# Designing an antibody Fv against a Vibrionaceae acyltransferase

The target is a phospholipid/glycerol acyltransferase domain-containing protein from Vibrionaceae.

Target sequence: MIMYKIAHYLSKLLVKLLYRIDANGIEGIPETGAAVIAPNHVSYIDALLILAISKRPAKFVMWYKIYENKYLNWFFKRAGIIPIASPRESMHYFKSAFEKIEGALSNGELVVFFPEGGITHDGELQEIKGGIEYVIKKTPVPVIPVGLSGVYGSYFSRSKKKPLLGKWLRKLKIKIGDPIAPDKLSKECVYRSLKSLTESKVQYNP

Starting Fv, numbered sequentially along each chain: VH: QVQLVQSGAEVKKPGASVKVSCKASGYTITDYFMHWVRQAPGQGLEWIGEFFKKFGLTNYNEKFKSKATMTVDTSTNTAYMELSSLRSEDTAVYYCASARYKGDYLLIAYWGQGTLVTVSS VL: DIQMTQSPSSLSASVGDRVTITCSASSSDSTNYWYQQKPGKAPKLLIYDASTLQSGVPSRFSGSGSGTDYTFTISSLQPEDIATYYCQQDDPTLTTFGQGTKVEIK

Predicted structure:
């Protein structure tokens, strides 16, 4: 867990250098007890954003190919990162990930699980995968939706055209939603919560 | 011995529906992906979709999303595919197939014998 | 959706000839498989991961390629190899078959 504290501190510095953060509802993340934090996924640095705002240790679920990076794998292992794959990619990583998630939640830890299963290509909220329902069925804990907006189109997103002229310091909004009780958890419920947290409330008329 | 045995040939009129069965033996059907593939007479293979009951995973080829429904009866270890609103171009042999992992690769290794569905006007 | 082009659509060759079939996909983030289907029979998996032979498949069958372009080869065509051959590509949610290549003996 020392590596998590180092990662937490460094991520706070890096995010502060790269972004202006407007985070609302951080108190909705429990200070004790197990929970799943379920953010939408719009950029390669979303894990850093969640790590930067967290006040307590959390175990991140990460795509196995990123986890296997030969320069960073030693760090990911020590930080307690949980590698995951889809059943079509690797059943070994798929089964292993859910075992590790159950273990962490049973120990009273936070787990960060990106319910979309991948980074968006068009900036829209993607279909919620069934993995989160499976986790909560096996280990009932609250699910805390977290909306990330303002990140798409940045230097680190999948946006097609990049401005290299240093206008990558953008305002980000991070909205923590109300906890979803485990007995009310569904893919549809997660989708609705994330959609609400990431949509603009201002209707623009020409 | 893994074996997939499908129901017999069917003849249907346009607009009807049909339910093809695929009974598995030698393994528990819910533990692996089940695929459905069709082949019109003299034509190539078309993937219809896949289903993994244990994890509630379903993927359909968009062409078939409104036509085919895949289900499983765990008590009989049998997969089903229902085709609705049949048309003459739905005349084909329909295969069920079970996948297996070899390392990280998903191999469609076990095939049923196929079920001919004929739609005649 | 993956767009697949398998070539040629049919071929005739003599026993002992080298036969080559190609498969091109619109996406490079996929895996490649090859199947043999004899008339009236279900397809049989021959090759997975572009080049790895399934157990029990004769060594005259081989595959190669990466990215969007894959090749299937029969080094010395035998009479029992008369069949239609299909490539398959997978991405994270979809499976696509090529249109097939019918192989016949002259």
């Amino acid at each position: 867990m020392i590596m998590y504290k180092i990662a937490h501190y460094l991520s706070k510095l890096l995010v502060k250098l790269l972004y202006r953060i407007d985070a609302n509802g951080i108190e909705g993340i429990p200070e004790t007890g197990a929970a799943v934090i379920a953010p939408n996924h719009v950029s390669y640095i979303d894990a850093l954003l969640i790590l930067a705002i967290s006040k307590r240790p959390a175990k991140f679920v990460m795509w196995y190919k990123i986890y296997e990076n030969k320069y960073l794998n030693w760090f990911f292992k020590r930080a307690g990162i949980i590698p995951i794959a889809s059943p079509r990619e690797s059943m070994h990583y798929f089964k292993s990930a859910f075992e590790k998630i159950e273990g962490a939640l049973s120990n009273g830890e936070l787990v960060v699980f990106f319910p979309e299963g991948g980074i968006t290509h068009d900036g829209e909220l993607q279909e919620i995968k069934g993995g989160i329902e499976y986790v909560i069925k096996k280990t009932p804990v609250p699910v805390i939706p977290v909306g990330l907006s303002g990140v798409y189109g940045s230097y680190f997103s999948r946006s097609k055209k990049k401005p290299l002229l240093g206008k990558w310091l953008r305002k980000l909004k991070i909205k923590i939603g109300d906890p979803i009780a485990p007995d009310k958890l569904s893919k549809e419920c997660v989708y609705r919560s994330l959609k609400s947290l990431t949509e603009s409330k201002v209707q623009y008329n020409p | 011995q893994v074996q997939l045995v499908q129901s017999g040939a069917e003849v249907k009129k346009p607009g009807a529906s049909v339910k093809v069965s695929c009974k598995a033996s030698g393994y528990t059907i819910t533990d692996y992906f089940m695929h459905w593939v069709r082949q019109a007479p003299g034509q190539g293979l078309e993937w219809i979709g896949e289903f993994f009951k244990k994890f509630g995973l379903t993927n359909y080829n968009e062409k078939f999303k409104s036509k085919a429904t895949m289900t499983v009866d765990t008590s009989t270890n049998t997969a089903y595919m229902e085709l609705s609103s049949l048309r003459s171009e739905d005349t084909a042999v329909y295969y069920c197939a079970s996948a297996r992992y070899k390392g990280d690769y998903l191999l469609i290794a076990y095939w049923g014998q196929g079920t001919l569905v004929t739609v005649s006007s | 959706d993956i767009q697949m082009t398998q070539s040629p659509s049919s071929l005739s060759a003599s026993v002992g000839d080298r036969v080559t079939i190609t498969c091109s996909a619109s996406s490079s983030d996929s895996t490649n498989y090859w199947y043999q289907q004899k008339p009236g029979k279900a397809p049989k998996l021959l090759i997975y991961d572009a080049s790895t032979l399934q157990s029990g498949v004769p060594s005259r069958f081989s595959g190669s390629g990466s990215g969007t372009d894959y090749t299937f080869t029969i080094s010395s065509l035998q009479p029992e190899d008369i069949a239609t051959y299909y490539c398959q590509q997978d991405d994270p949610t979809l499976t696509t078959f090529g249109q097939g290549t019918k192989v016949e003996i002259k």

Nothing here was tested in an assay: all structures and effects on binding are a model's predictions.

## Step 1: VH F55Y, G56L and T58E

With VH F55Y, G56L and T58E, all in CDR-H2, the Fv is predicted to bind more tightly. VH Y55 keeps the phenylalanine's packing against target F94 and Y134. The other two positions previously had no lasting contact. Now VH L56 lies against target E133 and Y134, and VH E58 forms a salt bridge with target K187.

The pose shifts, bringing VH L57 onto target F94 and pairing framework VH K65 with target E127, while VL P92 loses a backbone hydrogen bond to target R88. Added nonpolar contact and complementary charges plausibly explain the gain, though no single swap can be credited. This design becomes the parent sequence.

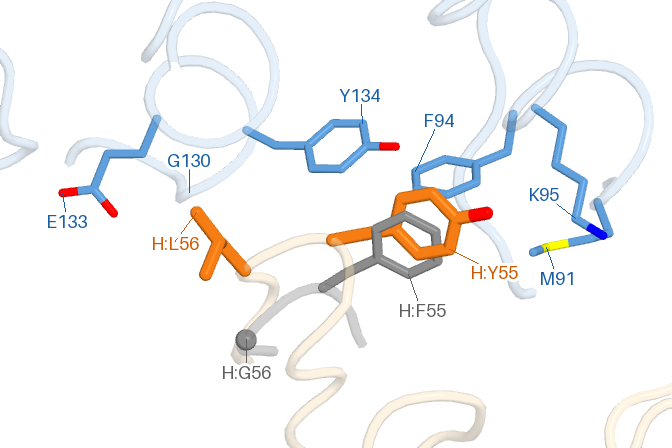
VH F55Y and G56L near target M91, F94, E133 and Y134, with old side chains gray, new ones orange and target residues blue. Here and below, any dashes link polar atoms that lie close in one sampled model; only those that persist from model to model count as bonds in the text.

## Step 2: VL D29L, D90E and P92K

Computed binding goes down with VL D29L, D90E and P92K. In the parent sequence, VL D90 forms a salt bridge with target R88 and VL P92 rests against target E89, both from CDR-L3; VL D29 has no stable contact. The variant cannot be placed reliably on the target, so its contacts are unknown. A longer acid or the loss of a rigid proline may disturb the loop. The swaps are dropped.

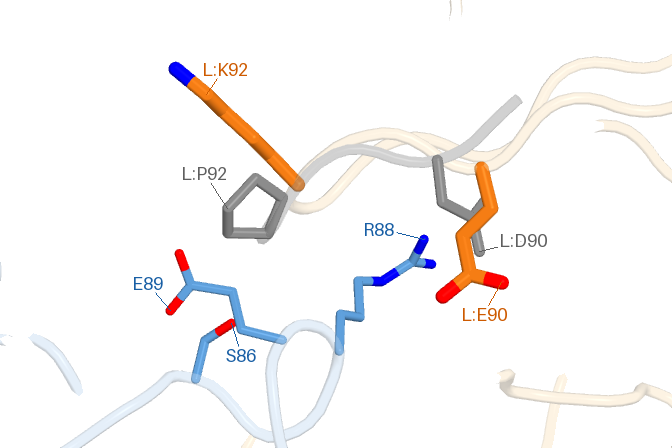
VL P92K and D90E with target S86, R88 and E89.

## Step 3: VH F33H, L56P and L57Y

Combining VH F33H, L56P and L57Y is computed to be strongly unfavorable. The original side chains cover target P87 (VH F33 in CDR-H1), E133 and Y134 (VH L56), and P87 and F94 (VH L57). No trustworthy pose emerges to show what changes. Histidine is more polar than phenylalanine and proline restricts the backbone, so either could contribute. The parent sequence stays.

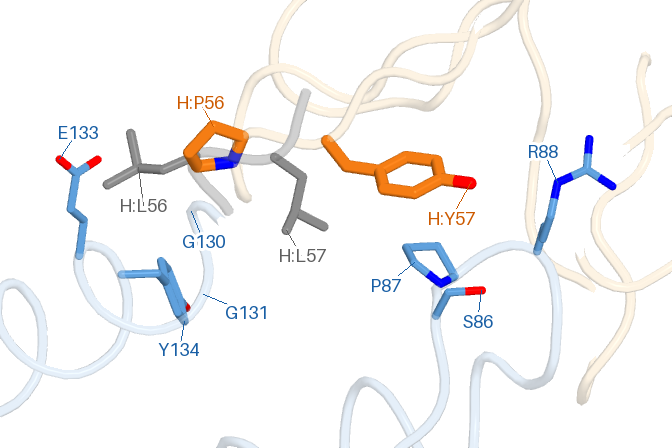
VH L57Y and L56P with target P87, R88, E133 and Y134.

## Step 4: VH L57Y

VH L57Y alone is predicted to be helpful. Leucine touches target P87 and F94, whereas tyrosine packs only against P87, and VL P92 regains its backbone hydrogen bond to target R88. Aromatic rings often sit well against proline, which may matter more here than touching a second residue. The swap is carried forward. Its result suggests that the loss in step 3 comes from the other swaps or from the combination.

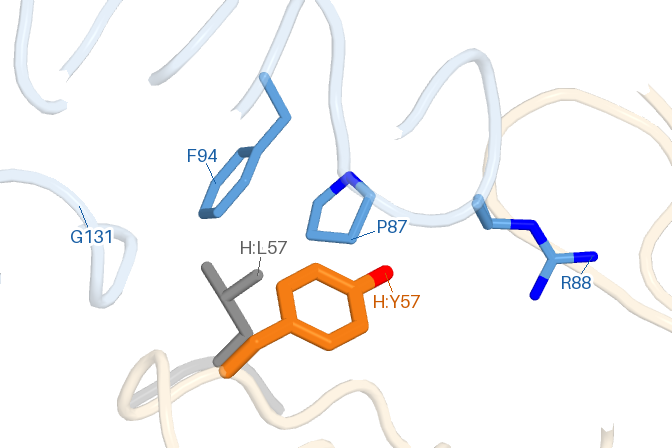
VH L57Y with target P87, R88 and F94.

## Step 5: VH F33W, Y55L and Y57L

The Fv carrying VH F33W, Y55L and Y57L is expected to be a much weaker binder. Beforehand, VH F33 meets target P87 and R88, VH Y55 spans target M91, F94, K95 and Y134, and VH Y57 covers target P87. The new pose is too uncertain to read. Reversing step 4 probably costs something, while tryptophan may crowd its site and leucine may cover less than VH Y55 does. None of the swaps is kept.

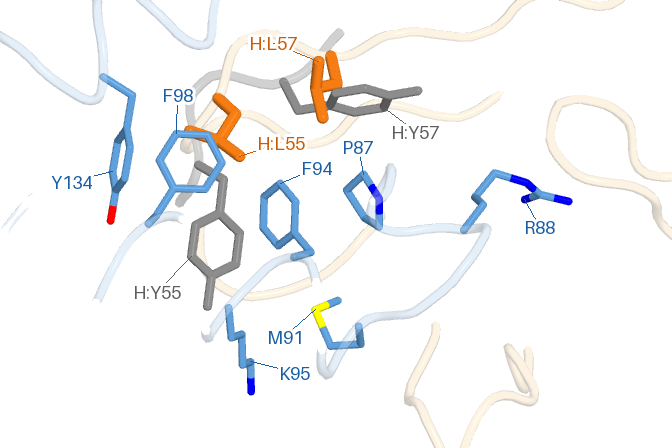
VH Y55L and Y57L with target P87, M91, F94, K95 and Y134.

## Step 6: VL T95V

After VL T95V, the Fv is predicted to bind more weakly. The threonine in CDR-L3 hydrogen-bonds to target R88. Valine has a similar shape but no hydroxyl, and only grazes the arginine. Backbone hydrogen bonds from VL D91, P92 and L94 to that arginine disappear too, suggesting that one hydroxyl helps organize a whole polar network. Threonine stays.

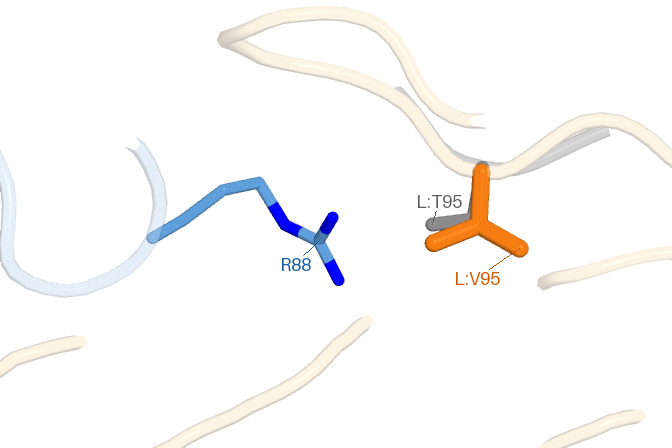
VL T95V beside target R88.

## Step 7: VH N59D, Y101R and L106F

Together, VH N59D, Y101R and L106F are predicted to be very harmful. In CDR-H3, VH Y101 packs against target M91 and hydrogen-bonds to the backbone of target P87. Arginine keeps the packing, loses the bond and brings positive charge near target K95, where repulsion is likely.

VH F106 meets target M91 where leucine met R88, and VH D59 loses the asparagine's faint contact with target R88. VH F33 and VL P92 also lose contacts with that arginine. The parent sequence is unchanged.

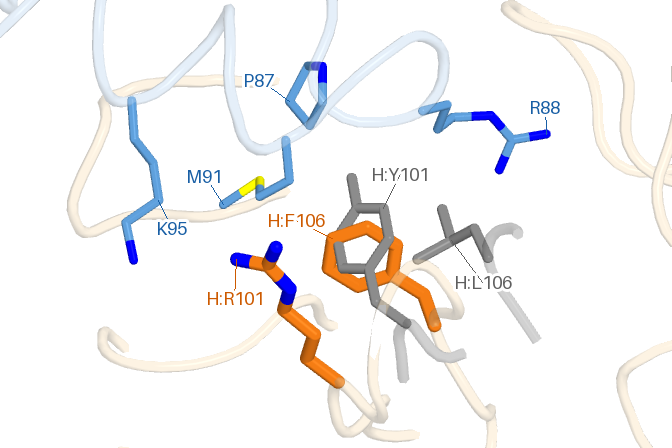
VH Y101R and L106F with target P87, R88, M91 and K95.

## Step 8: VH Y32I and Y101Q, VL L94T

Computed binding goes up with VH Y32I, VH Y101Q and VL L94T. VH Q101 also gives up the bond to target P87 and still packs against target M91, but it carries no charge. VH position 32 has no persistent contact either way, and VL T94 preserves the backbone hydrogen bond to target R88.

Elsewhere, VH F52 gains target F94 and K95, and VH Y55 reaches target F98 while leaving M91. VH F33 moves off target R88, and VL P92 loosens from target E89. Better aromatic packing on the target helix may explain the gain, but the responsible swap is unclear. All three enter the parent sequence.

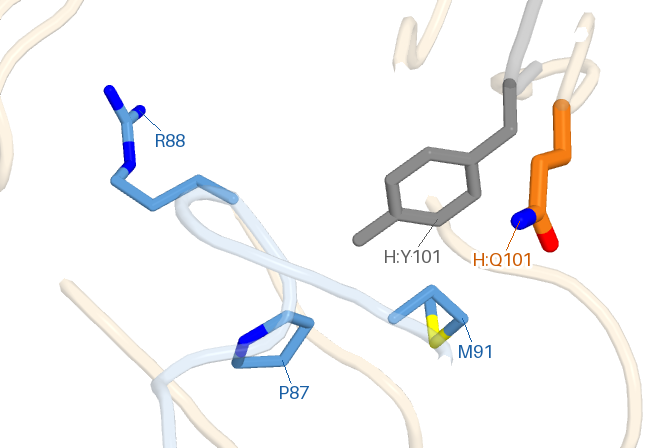
VH Y101Q with target P87, R88 and M91.

## Step 9: VH I108R, VL P92A and T95V

The set of VH I108R, VL P92A and VL T95V is computed to be unfavorable. In CDR-H3, VH R108 replaces a residue with no regular target contact and puts a like charge near target R88. VL A92 packs against target E89, which proline only brushes. VL V95 again forfeits the hydrogen bond to target R88, a likely cost given step 6. The set is discarded.

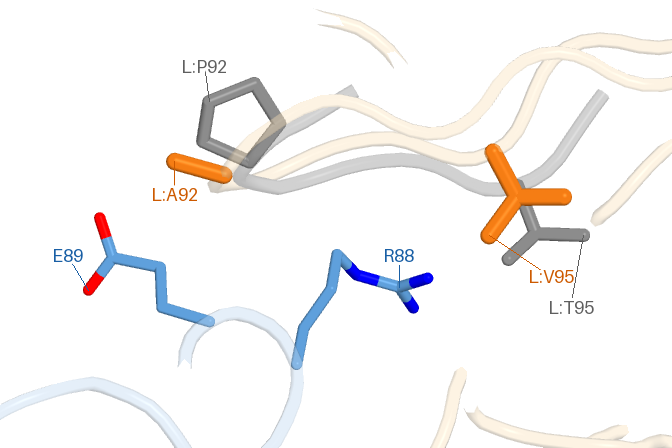
VL P92A and T95V with target R88 and E89.

## Step 10: VH F52Y and I108R, VL P92A

VH F52Y, VH I108R and VL P92A leave predicted binding about the same. VH Y52 retains target M91 and K95 but loses F94, and VL A92 touches the target as lightly as proline does. VH R108 again lies near target R88, so that repulsion appears tolerable, or is offset. This points further toward VL T95V as the cost in step 9. The parent sequence is retained.

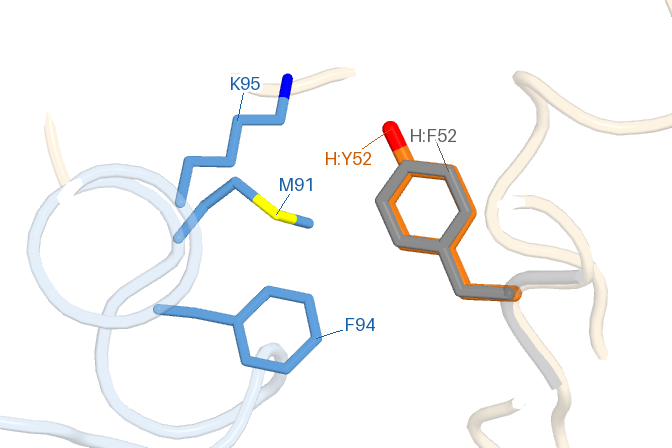
VH F52Y with target M91, F94 and K95.

## Step 11: VH F52G and L56Y, VL T95E

With VH F52G, VH L56Y and VL T95E, the Fv is predicted to bind far more weakly. Glycine at VH 52 abandons the ring's packing against target M91, F94 and K95, and VH Y55 also loses target K95. VH Y56 keeps the leucine's partners, target E133 and Y134.

VL E95 trades a hydrogen bond for a salt bridge with target R88, and VH Q101 and D104 gain hydrogen bonds to target K95 and the M91 backbone, respectively. These polar gains seem unable to make up for the missing ring. The swaps are set aside.

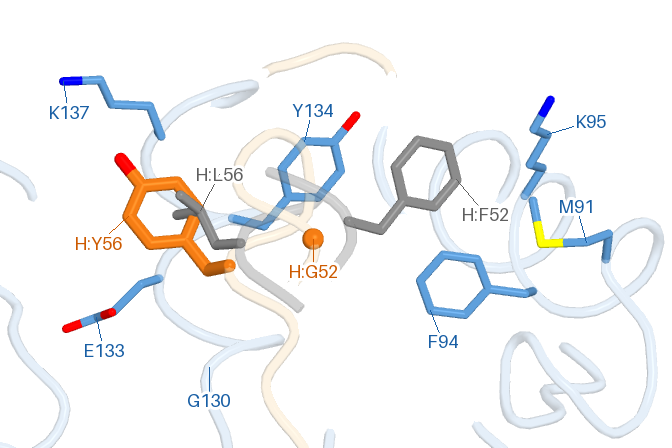
VH L56Y and F52G with target M91, F94, K95, E133 and Y134.

## Step 12: VH Y57K

Computed binding falls sharply with VH Y57K. Tyrosine packs against target P87, while lysine only skims P87 and F94. VH L106 picks up contact with target P87, but VH F52 loses target K95. A flexible, charged chain is probably a poor cover for this nonpolar spot. Tyrosine stays.

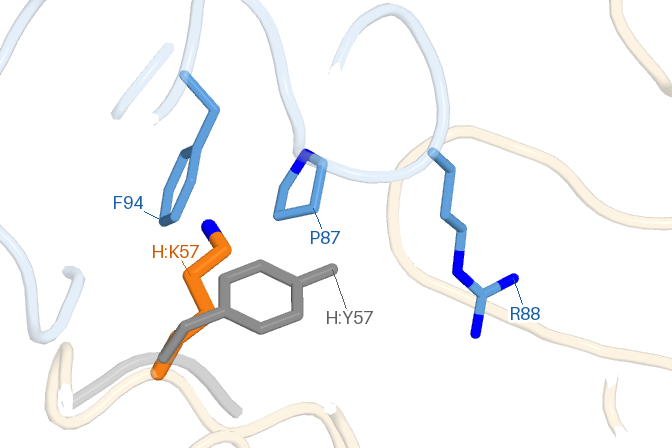
VH Y57K with target P87, R88 and F94.

## Step 13: VH Y57F, E58K and L106Y

VH Y57F, E58K and L106Y yield what is expected to be a much weaker binder. VH F57 keeps target P87 and adds F94. The charge reversal at VH 58 removes the salt bridge to target K187, and VH Y106 loses the leucine's packing against target M91. VH F52 also leaves target K95, and VL D91 loses its backbone bond to target R88. The broken charge pair and lost packing are plausible causes, though inseparable here. Nothing is carried forward.

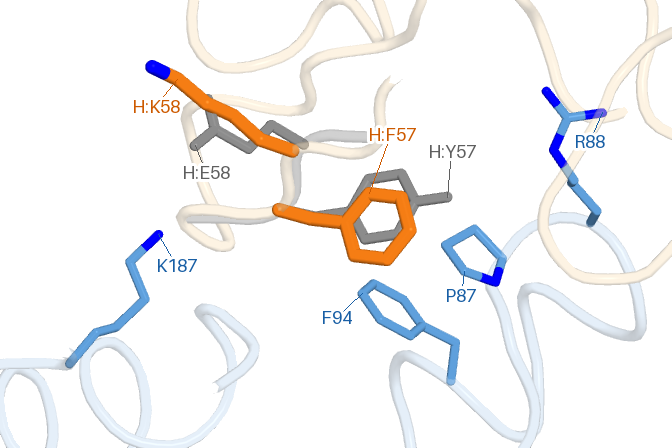
VH Y57F and E58K with target P87, F94 and K187.

## Step 14: VH F33L, F52S and L56F

The combination of VH F33L, F52S and L56F is predicted to be strongly harmful. VH L33 scarcely reaches target P87, where phenylalanine covers both P87 and M91. VH S52 loses target M91, F94 and K95. VH F56 adds target G130 and K137 to E133 and Y134, and VH L106 gains target P87, but these apparently cannot replace the two lost rings. The parent sequence stands.

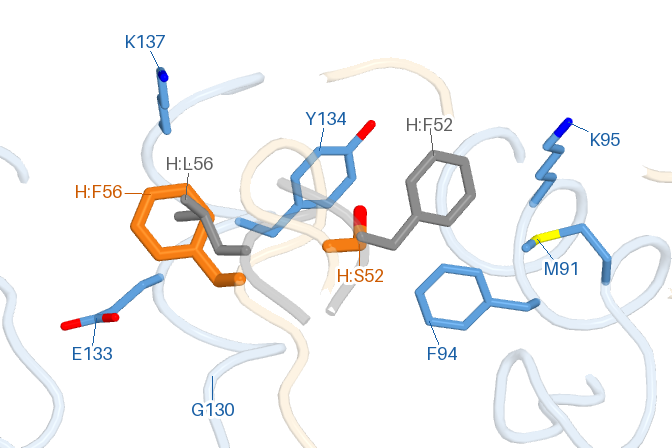
VH L56F and F52S with target M91, F94, K95, G130, E133, Y134 and K137.

## The resulting design

The best design comes from step 8 and carries VH Y32I, F55Y, G56L, L57Y, T58E and Y101Q, plus VL L94T. It is predicted to bind much more tightly than the starting Fv, with a confidently modelled interface.

Final sequence: VH: QVQLVQSGAEVKKPGASVKVSCKASGYTITDIFMHWVRQAPGQGLEWIGEFFKKYLYENYNEKFKSKATMTVDTSTNTAYMELSSLRSEDTAVYYCASARQKGDYLLIAYWGQGTLVTVSS VL: DIQMTQSPSSLSASVGDRVTITCSASSSDSTNYWYQQKPGKAPKLLIYDASTLQSGVPSRFSGSGSGTDYTFTISSLQPEDIATYYCQQDDPTTTTFGQGTKVEIK

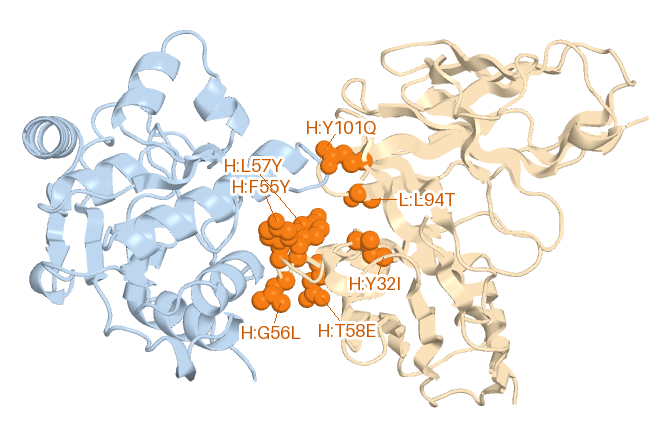
The whole final complex, with the target pale blue, the Fv pale orange and side chains that differ from the start as orange spheres.

## What this target wants from a binder

The predictions favor aromatic rings at VH 33, 52, 55 and 57, covering target P87 and the helical surface of M91, F94, K95 and F98. The clearest evidence is at VH 57, where tyrosine outperforms both leucine and lysine. Leucine at VH 56 covers target E133 and Y134, while neutral VH Q101 and L106 pack against target M91.

Around this packing, the predictions favor polar partners for the target's charges. Target R88 takes an acid at VH 50, the hydroxyl of VL T95 and backbone bonds from VL D91 and T94. An acid at VH 58 meets target K187, and VH K65 meets target E127.

Single swaps argue against lysine at VH 57 and valine at VL 95. Combined swaps argue, less conclusively, against small residues at VH 52, replacing VH F33, and positive charge at VH 58 or 101.